# Recognition of a bacterial repair protein by a minibinder

The target was a bacterial repair protein, or possibly a single domain of one. The site considered here comprised several strands with neighbouring helices and loops, and mixed hydrophobic with charged side chains.

Target sequence: MATIFLSDSEKKELAAAISAAEENTIGEIRVYLEKHCREEPLNRALKVFRQLKMEKTQERTGVLIYVAHDDRKLAIIGDKGIHEKVPENFWDEVKSEMTSNFAEGNFLAGLKLAISRCGDHLHKNFPSRSANPNELSNEVVIGDE

Starting binder, 64 residues: SEREKLIKRAKELKKEIKKGYKKGKSPSKKIVKELDEIAKKLGPEKEDMLYDFKLAIQIFFHIQ

Predicted complex (target, then binder):
């Protein structure tokens, strides 16, 4: 049990936070959790991004939060659509806020903060014309355990 | 040639983006826009090959 990064209850909270952040937007947010990153974190996160088909959004608005928790590695990928609409320092600020929470052991809080920040900009800049055009089932994806 | 100049410029931008990633910095909006414009001029195959370098990526090496 000491090797579990988030409890089942916390994973459900995370999925709910992603669902809330994706409400009324065509943007997609995913969190990918695994134990170990056996390669450069950038390369691994990019493979996961493509594996999850996150480049397939209409407006290039996919956001991946990648965590290799036992290796203490983190990556955030935002596609060019959302990147073009957020402030220049946005990703640095999200990184700083996540790193601060993770350093204190507040992993769920750090992840929810990043999700909320991305969701604010996705909702503002890429609204959905339909109230519920997407039913997303893979909000939190568990890789290798 | 014009195409060769665009490919050379894309390689230069990719190097700058990679240097930024090693320091935990995402590429600037200006660099992403220039690379996107080059990719469009080079055609669909090159646009896909340049895709990864137009992403805003932050890497944290030490989570405490």
């Amino acid at each position: 049990m000491a090797t579990i990064f988030l409890s089942d209850s916390e994973k459900k909270e995370l999925a709910a936070a992603i669902s809330a952040a994706e409400e009324n937007t065509i943007g997609e947010i995913r969190v990918y959790l695994e134990k170990h990153c056996r390669e450069e974190p950038l390369n691994r996160a990019l493979k996961v991004f493509r594996q999850l088909k996150m480049e397939k959004t209409q407006e290039r608005t996919g956001v991946l939060i990648y965590v290799a928790h036992d290796d203490r590695k983190l990556a955030i990928i935002g596609d060019k659509g959302i990147h073009e609409k957020v402030p220049e320092n946005f990703w640095d600020e999200v990184k700083s806020e996540m790193t601060s929470n993770f350093a204190e052991g507040n992993f769920l809080a750090g992840l929810k903060l990043a999700i909320s920040r991305c969701g604010d900009h996705l909702h503002k800049n890429f609204p959905s014309r339909s109230a519920n055009p997407n039913e997303l089932s893979n909000e939190v994806v568990i890789g290798d355990e | 040639s014009e195409r060769e100049k665009l490919i050379k410029r894309a390689k230069e931008l990719k190097k700058e983006i990679k240097k930024g990633y090693k320091k935990g910095k995402s590429p600037s909006k200006k660099i992403v826009k220039e690379l996107d414009e080059i990719a469009k001029k080079l055609g669909p195959e090159k646009e896909d090959m340049l895709y990864d370098f137009k992403l805003a990526i932050q890497i944290f090496f030490h989570i405490q």

All structures and outcomes described here were computed, with each design judged at its predicted interface, and none was measured. Each candidate was made from the best design so far and compared with it. The starting binder could not be placed on the target with confidence.

## The binder's helices, loops and strand

When L55A/I63F was introduced, the predicted complex was about as tight as before. These mutations shrank a binder leucine in the loop before the strand and put an aromatic ring in the loop after it. The binder's position remained uncertain, so neither could be assigned a contact.

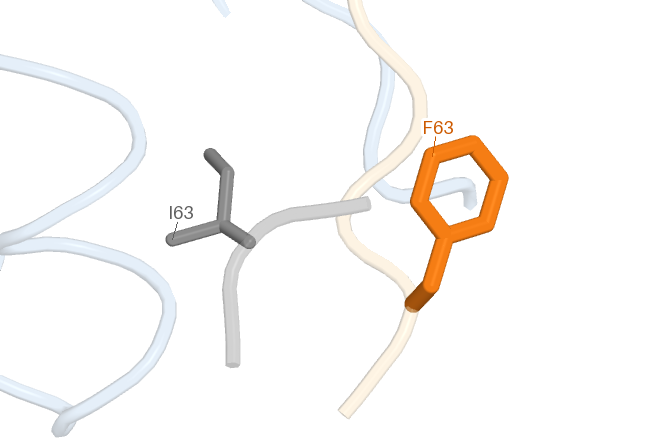
Binder mutation I63F, with no target residue near enough to draw; in the close-ups, old side chains are gray, new ones orange and target residues blue. In every panel, a dashed line is a polar contact in that particular model; some don't hold up in repeat predictions, and the text doesn't count them.

For predicted binding, D52L was harmful. It replaced a carboxylate on the binder's third helix with a hydrophobic side chain. Losing a charged partner for the target was a possible cause, but no reliable pose existed to confirm it.

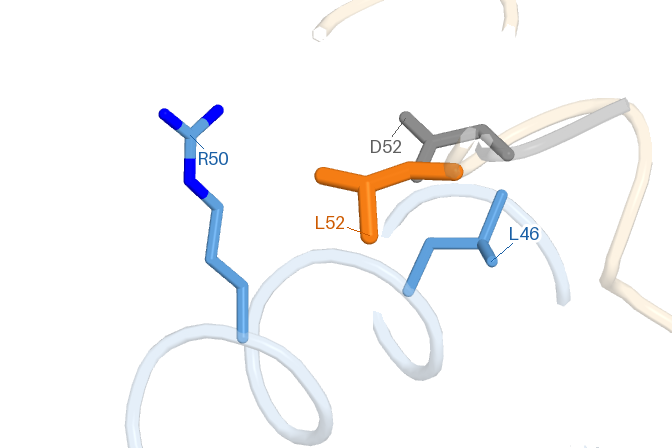
Binder mutation D52L with target L46 and R50.

P27D was a predicted regression from the best design so far. Aspartate added charge and backbone freedom to the loop between the binder's first and second helices. With the docking unresolved, contacts offered no explanation.

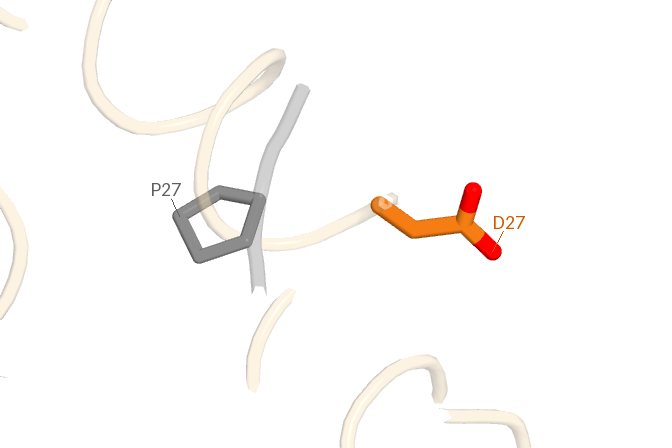
Binder mutation P27D, with no target residue close enough to show.

The computed effect of L55W was to reduce engagement of the target. A bulky indole replaced the leucine just before the binder's strand, and the binder still found no settled position.

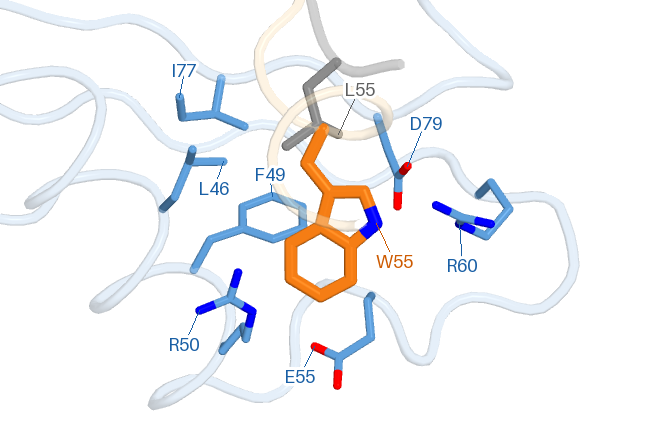
Binder mutation L55W among target L46, F49, R50, E55, R60, I77 and D79.

With Y21F/F60Q/F61G, the modelled complex was essentially no tighter or weaker. The binder lost a hydroxyl from its first helix and both aromatic rings from its strand. Because neither version docked convincingly, the tie said little about what those groups could contribute.

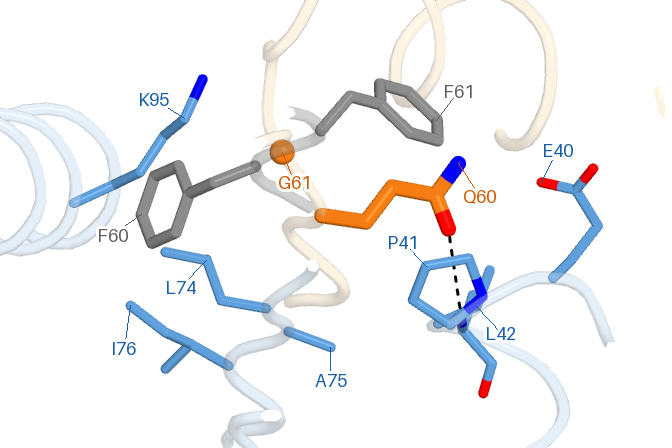
Binder mutations F60Q/F61G near target P41, L42, L74, A75, I76 and K95.

P27E/L55G/I63A was detrimental to predicted binding. All three mutations lay in binder loops, where they removed a rigid proline and trimmed two hydrophobic side chains. Greater flexibility may have been costly, although the uncertain pose left this untested.

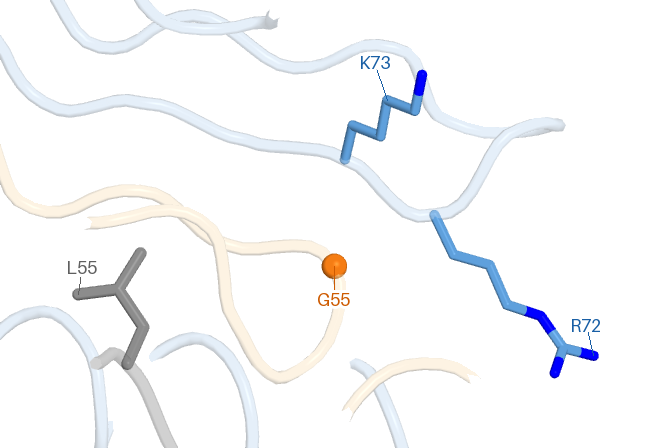
Binder mutation L55G with target R72 and K73.

D36Q/A56M fell behind the best design so far in the prediction. It neutralized an acid on the binder's second helix and lengthened a small side chain on the strand. No dependable contacts emerged to separate the two effects.

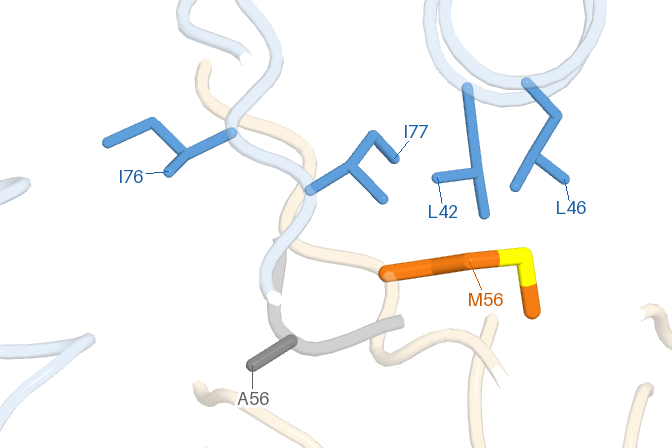
Binder mutation A56M near target L42, L46, I76 and I77.

Under D36W/F60W/F61E, computed engagement was reduced. The candidate placed tryptophans on the binder's second helix and strand, and a charge where a strand phenylalanine had been. The added aromatic surface did not yield a defined interface.

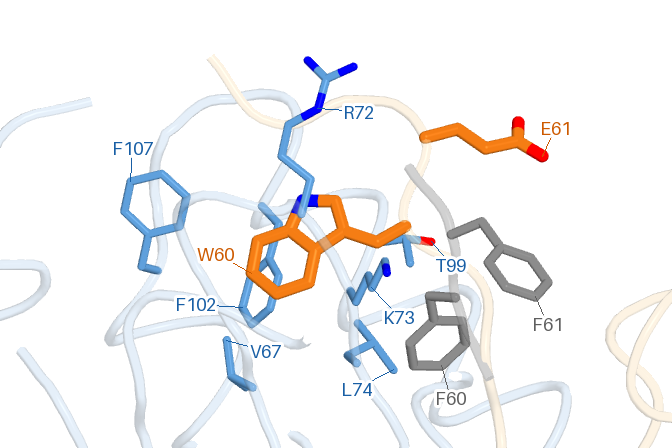
Binder mutations F60W/F61E with target V67, R72, K73, L74, T99, F102 and F107.

When D48N/A56T/I57E was introduced, the predicted complex was weaker. An acid on the binder's third helix became an amide, and two nonpolar strand residues became polar. Burying a glutamate would be expensive, but the placement was too doubtful to show whether that happened.

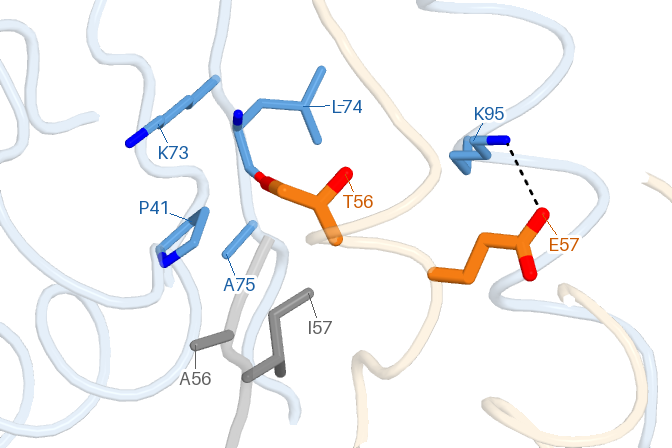
Binder mutations A56T/I57E near target P41, K73, L74, A75 and K95.

For modelled binding, D36Y/Q58R was harmful. Removing an acid from the second helix and adding arginine to the strand made an already lysine-rich binder more positive. Its position on the target again went unresolved.

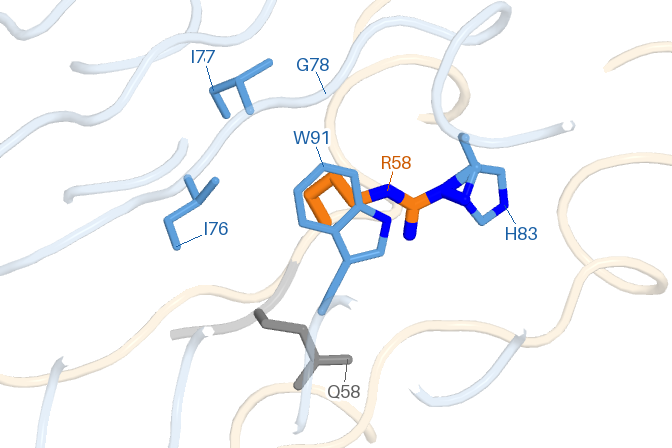
Binder mutation Q58R with target I76, I77, G78, H83 and W91.

## The junction of the third helix and the strand

K54M was a large predicted improvement on the best design so far, and it was carried forward. This single mutation in the binder's third helix produced a well-defined pose, with M54 resting against target K80. The original lysine had plausibly been repelled by K80 and nearby target R60. Methionine has a similar reach without the charge, and can lie along the hydrocarbon part of a lysine.

The pose also revealed how the molecules met. The backbones of binder A56, Q58 and F60 hydrogen-bonded to those of target G78, I76 and L74, respectively, pairing the strands in antiparallel fashion. Binder D36 formed a salt bridge with target K80.

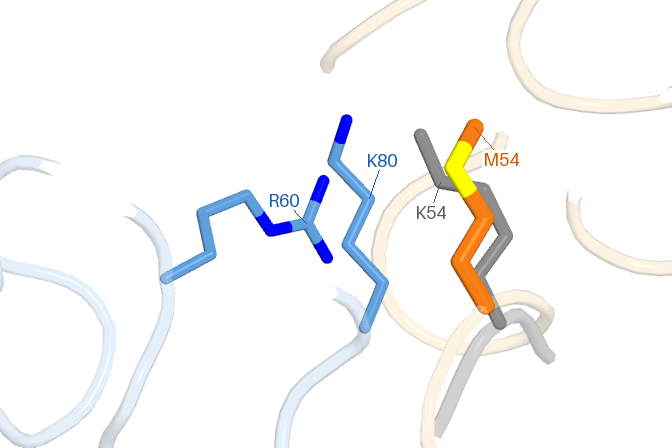
Binder mutation K54M beside target R60 and K80.

The effect of G24S/Q58P/I59Y was a steep fall in predicted engagement, and the defined pose disappeared. Binder G24, in a loop, had only grazed target K95, while I59 had lain against target P41, L42 and A75 and made a backbone hydrogen bond to K95. Binder Q58 had paired with target I76, leaned on W91 and hydrogen-bonded to D92. Proline lacks the amide hydrogen used in strand pairing, which made Q58P the likeliest cause, though it was not tested alone.

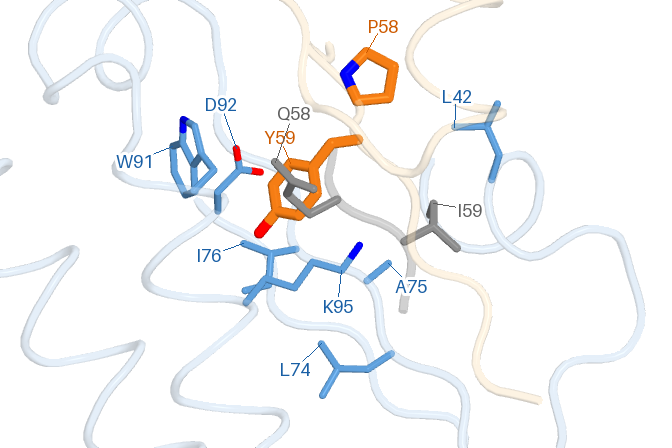
Binder mutations Q58P/I59Y, laid onto the earlier pose, with target L42, L74, A75, I76, W91, D92 and K95.

With L55P/Q58E, the modelled complex was far weaker, and the binder again lost its defined placement. Binder L55 had nestled against target F49, I77 and D79. Proline could have shortened that reach and distorted the entry to the strand, while glutamate at 58 would have brought a negative charge toward target D92. Either could have accounted for the loss.

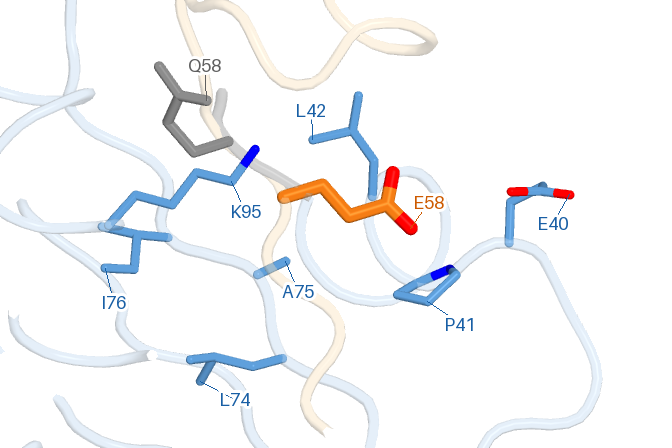
Binder mutation Q58E with target P41, L42, L74, A75, I76 and K95.

## The strand and its adjoining loop

For predicted binding, A56V/I63L was inconsequential. Binder V56 kept alanine's backbone pairing with target G78 and its packing against H83 and W91. Binder I63 had paired with target R72 and touched L74, whereas L63 merely brushed R72, F102 and A103. Elsewhere, binder K29 gained a backbone hydrogen bond to target H83, and binder V32 came to rest on the same residue. The gains and losses apparently balanced.

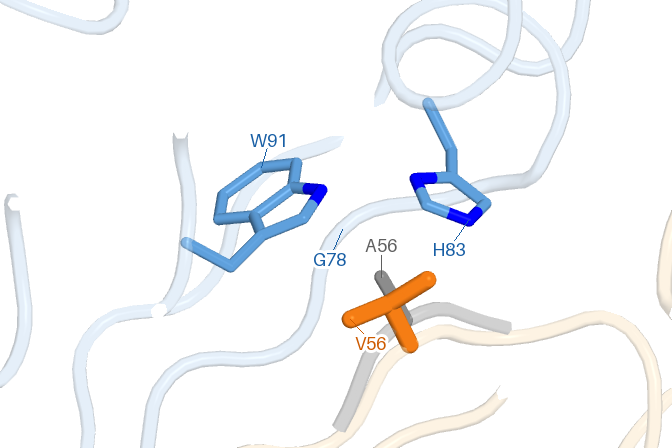
Binder mutation A56V with target G78, H83 and W91.

D36H/Q58H/H62V was computed to be roughly level with the best design so far, which stayed in place. Binder H36 exchanged the salt bridge to target K80 for a hydrogen bond, and removed a like-charge approach to target E84. Binder H58 lost the hydrogen bond to target D92 but kept the I76 pairing and W91 contact, suggesting that glutamine itself was not essential. In the loop, H62 had scarcely reached target R72, whereas V62 paired with its backbone and packed against L74, F102 and A103. Those additions may have offset the lost polar interactions.

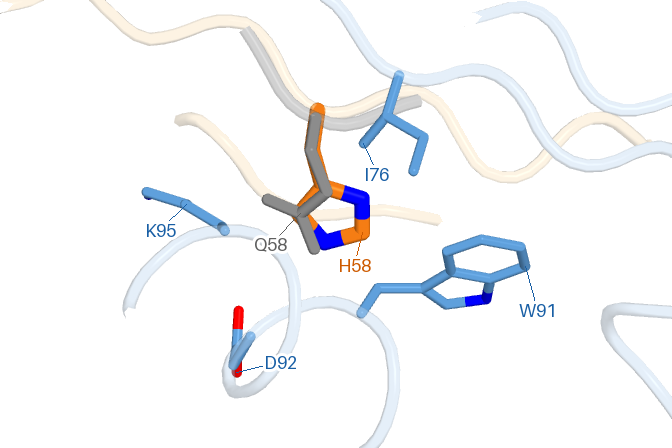
Binder mutation Q58H with target I76, W91, D92 and K95.

I59Y/H62Y improved predicted engagement and became the best design so far. Binder Y59 covered target P41, L42 and A75, as isoleucine had, although the backbone hydrogen bond to K95 was lost. Binder Y62 replaced histidine's glancing contact with a backbone pairing to target R72, and its ring lay against R72, L74, F102 and F107. A large aromatic side chain suited this mostly hydrophobic patch and was the more evident source of the gain, but the two mutations were not separated. The result also showed that tyrosine could be accommodated at 59, adding to the suspicion about Q58P.

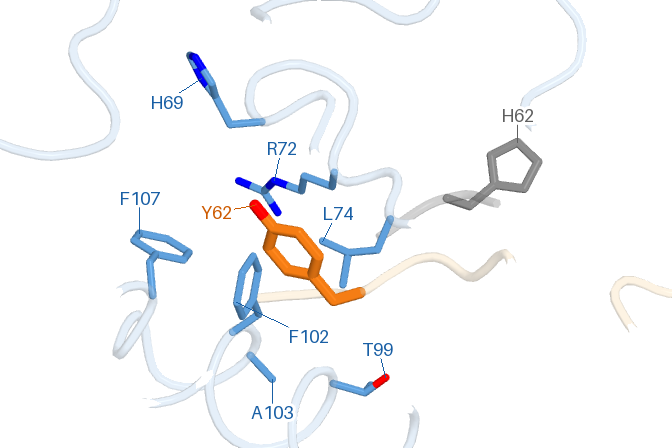
Binder mutation H62Y with target H69, R72, L74, T99, F102, A103 and F107.

When D48E/Q58P/F60Q was introduced, the predicted complex was much weaker. Binder D48 had had no lasting partner, and E48 gained a salt bridge to target R50, but the strand came away from its pairing. Binder P58 lost the bonds to target I76 and D92 and touched L42 instead. Binder F60 had paired with target L74 and packed against L74, I76, K95 and M98, whereas Q60 met only P41. Binder Y51 gained contact with target F49, and Y62 lost F107. Proline was again the probable disruption, and the new salt bridge did not make up for it.

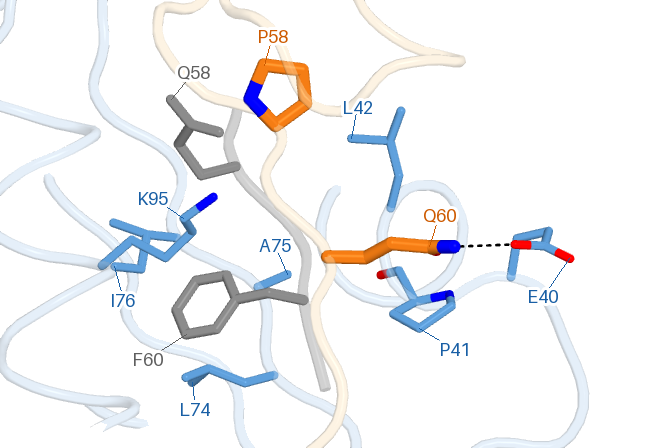
Binder mutations Q58P/F60Q with target P41, L42, L74, A75, I76 and K95.

For modelled binding, G24S/F60Q/F61Q was beneficial, and all three mutations were kept. Binder S24 lightly touched target K95, where glycine had made no lasting contact. Binder Q60 preserved the backbone pairing with target L74 and lay against L74, K95 and T99, giving up I76 and M98. Binder F61 had simply rested on target K73, whereas Q61 hydrogen-bonded to the backbone of target D71 and R72.

Nearby, binder Q58 gained contact with target K95 and binder Y62 with target K73, while the contacts of Y62 with target F107 and of binder Q64 with target A103 were lost. Glutamine's ability to bond to exposed backbone may have driven the gain, though no mutation was isolated. The earlier setbacks involving G24S and F60Q had both included Q58P.

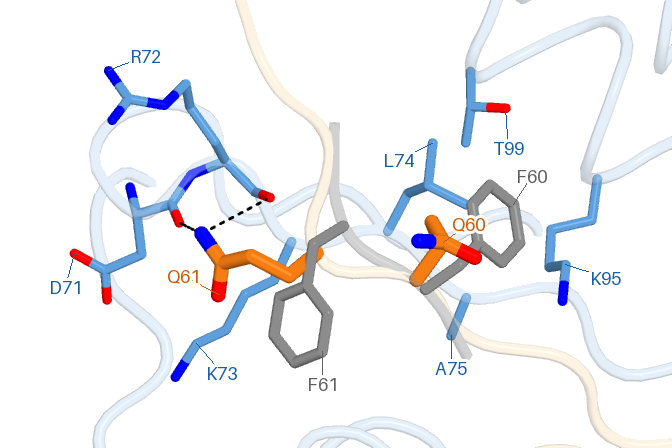
Binder mutations F60Q/F61Q with target D71, R72, K73, L74, A75, K95 and T99.

## The assembled interface

The best design overall carried G24S/K54M/I59Y/F60Q/F61Q/H62Y. It had a confidently modelled interface and was predicted to bind far better than the starting binder.

Its sequence was: SEREKLIKRAKELKKEIKKGYKKSKSPSKKIVKELDEIAKKLGPEKEDMLYDFMLAIQYQQYIQ

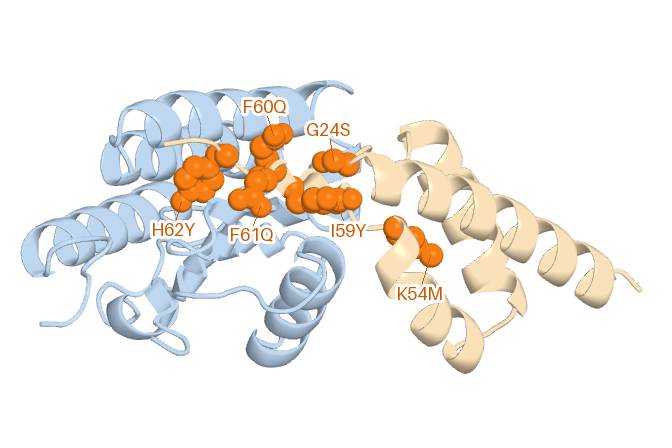
The whole final complex, with the target pale blue, the binder pale orange and the side chains that differ from the start as orange spheres.

The predictions favored a binder that ran a strand alongside the target's, with positions 56, 58, 60 and 62 pairing with target G78, I76, L74 and R72. The clearest side-chain preference was at binder 54, where uncharged methionine beside target K80 far outperformed lysine.

Nonpolar packing flanked the paired backbones. Binder L55 met target F49 and I77, binder I57 met L42, L46 and I77, and binder Y59 met P41, L42 and A75. Alanine or valine fitted at binder 56, against target H83 and W91. In combination with other mutations, tyrosine was favored at 62, against target L74 and F102, and glutamines at 60 and 61, the latter within reach of the target's backbone. Binder 58 accommodated glutamine or histidine. At the margins, binder D36 and D52 formed salt bridges with target K80 and R50, and binder Y51 hydrogen-bonded to target D79.

The predictions argued against a positive charge at binder 54 and against proline in the pairing strand. Less certainly, they disfavored proline at 55 or an acid at 58, which were tried only together. Above all, they favored an unbroken strand pairing, with side chains matched to the charge and polarity of the surface beside it.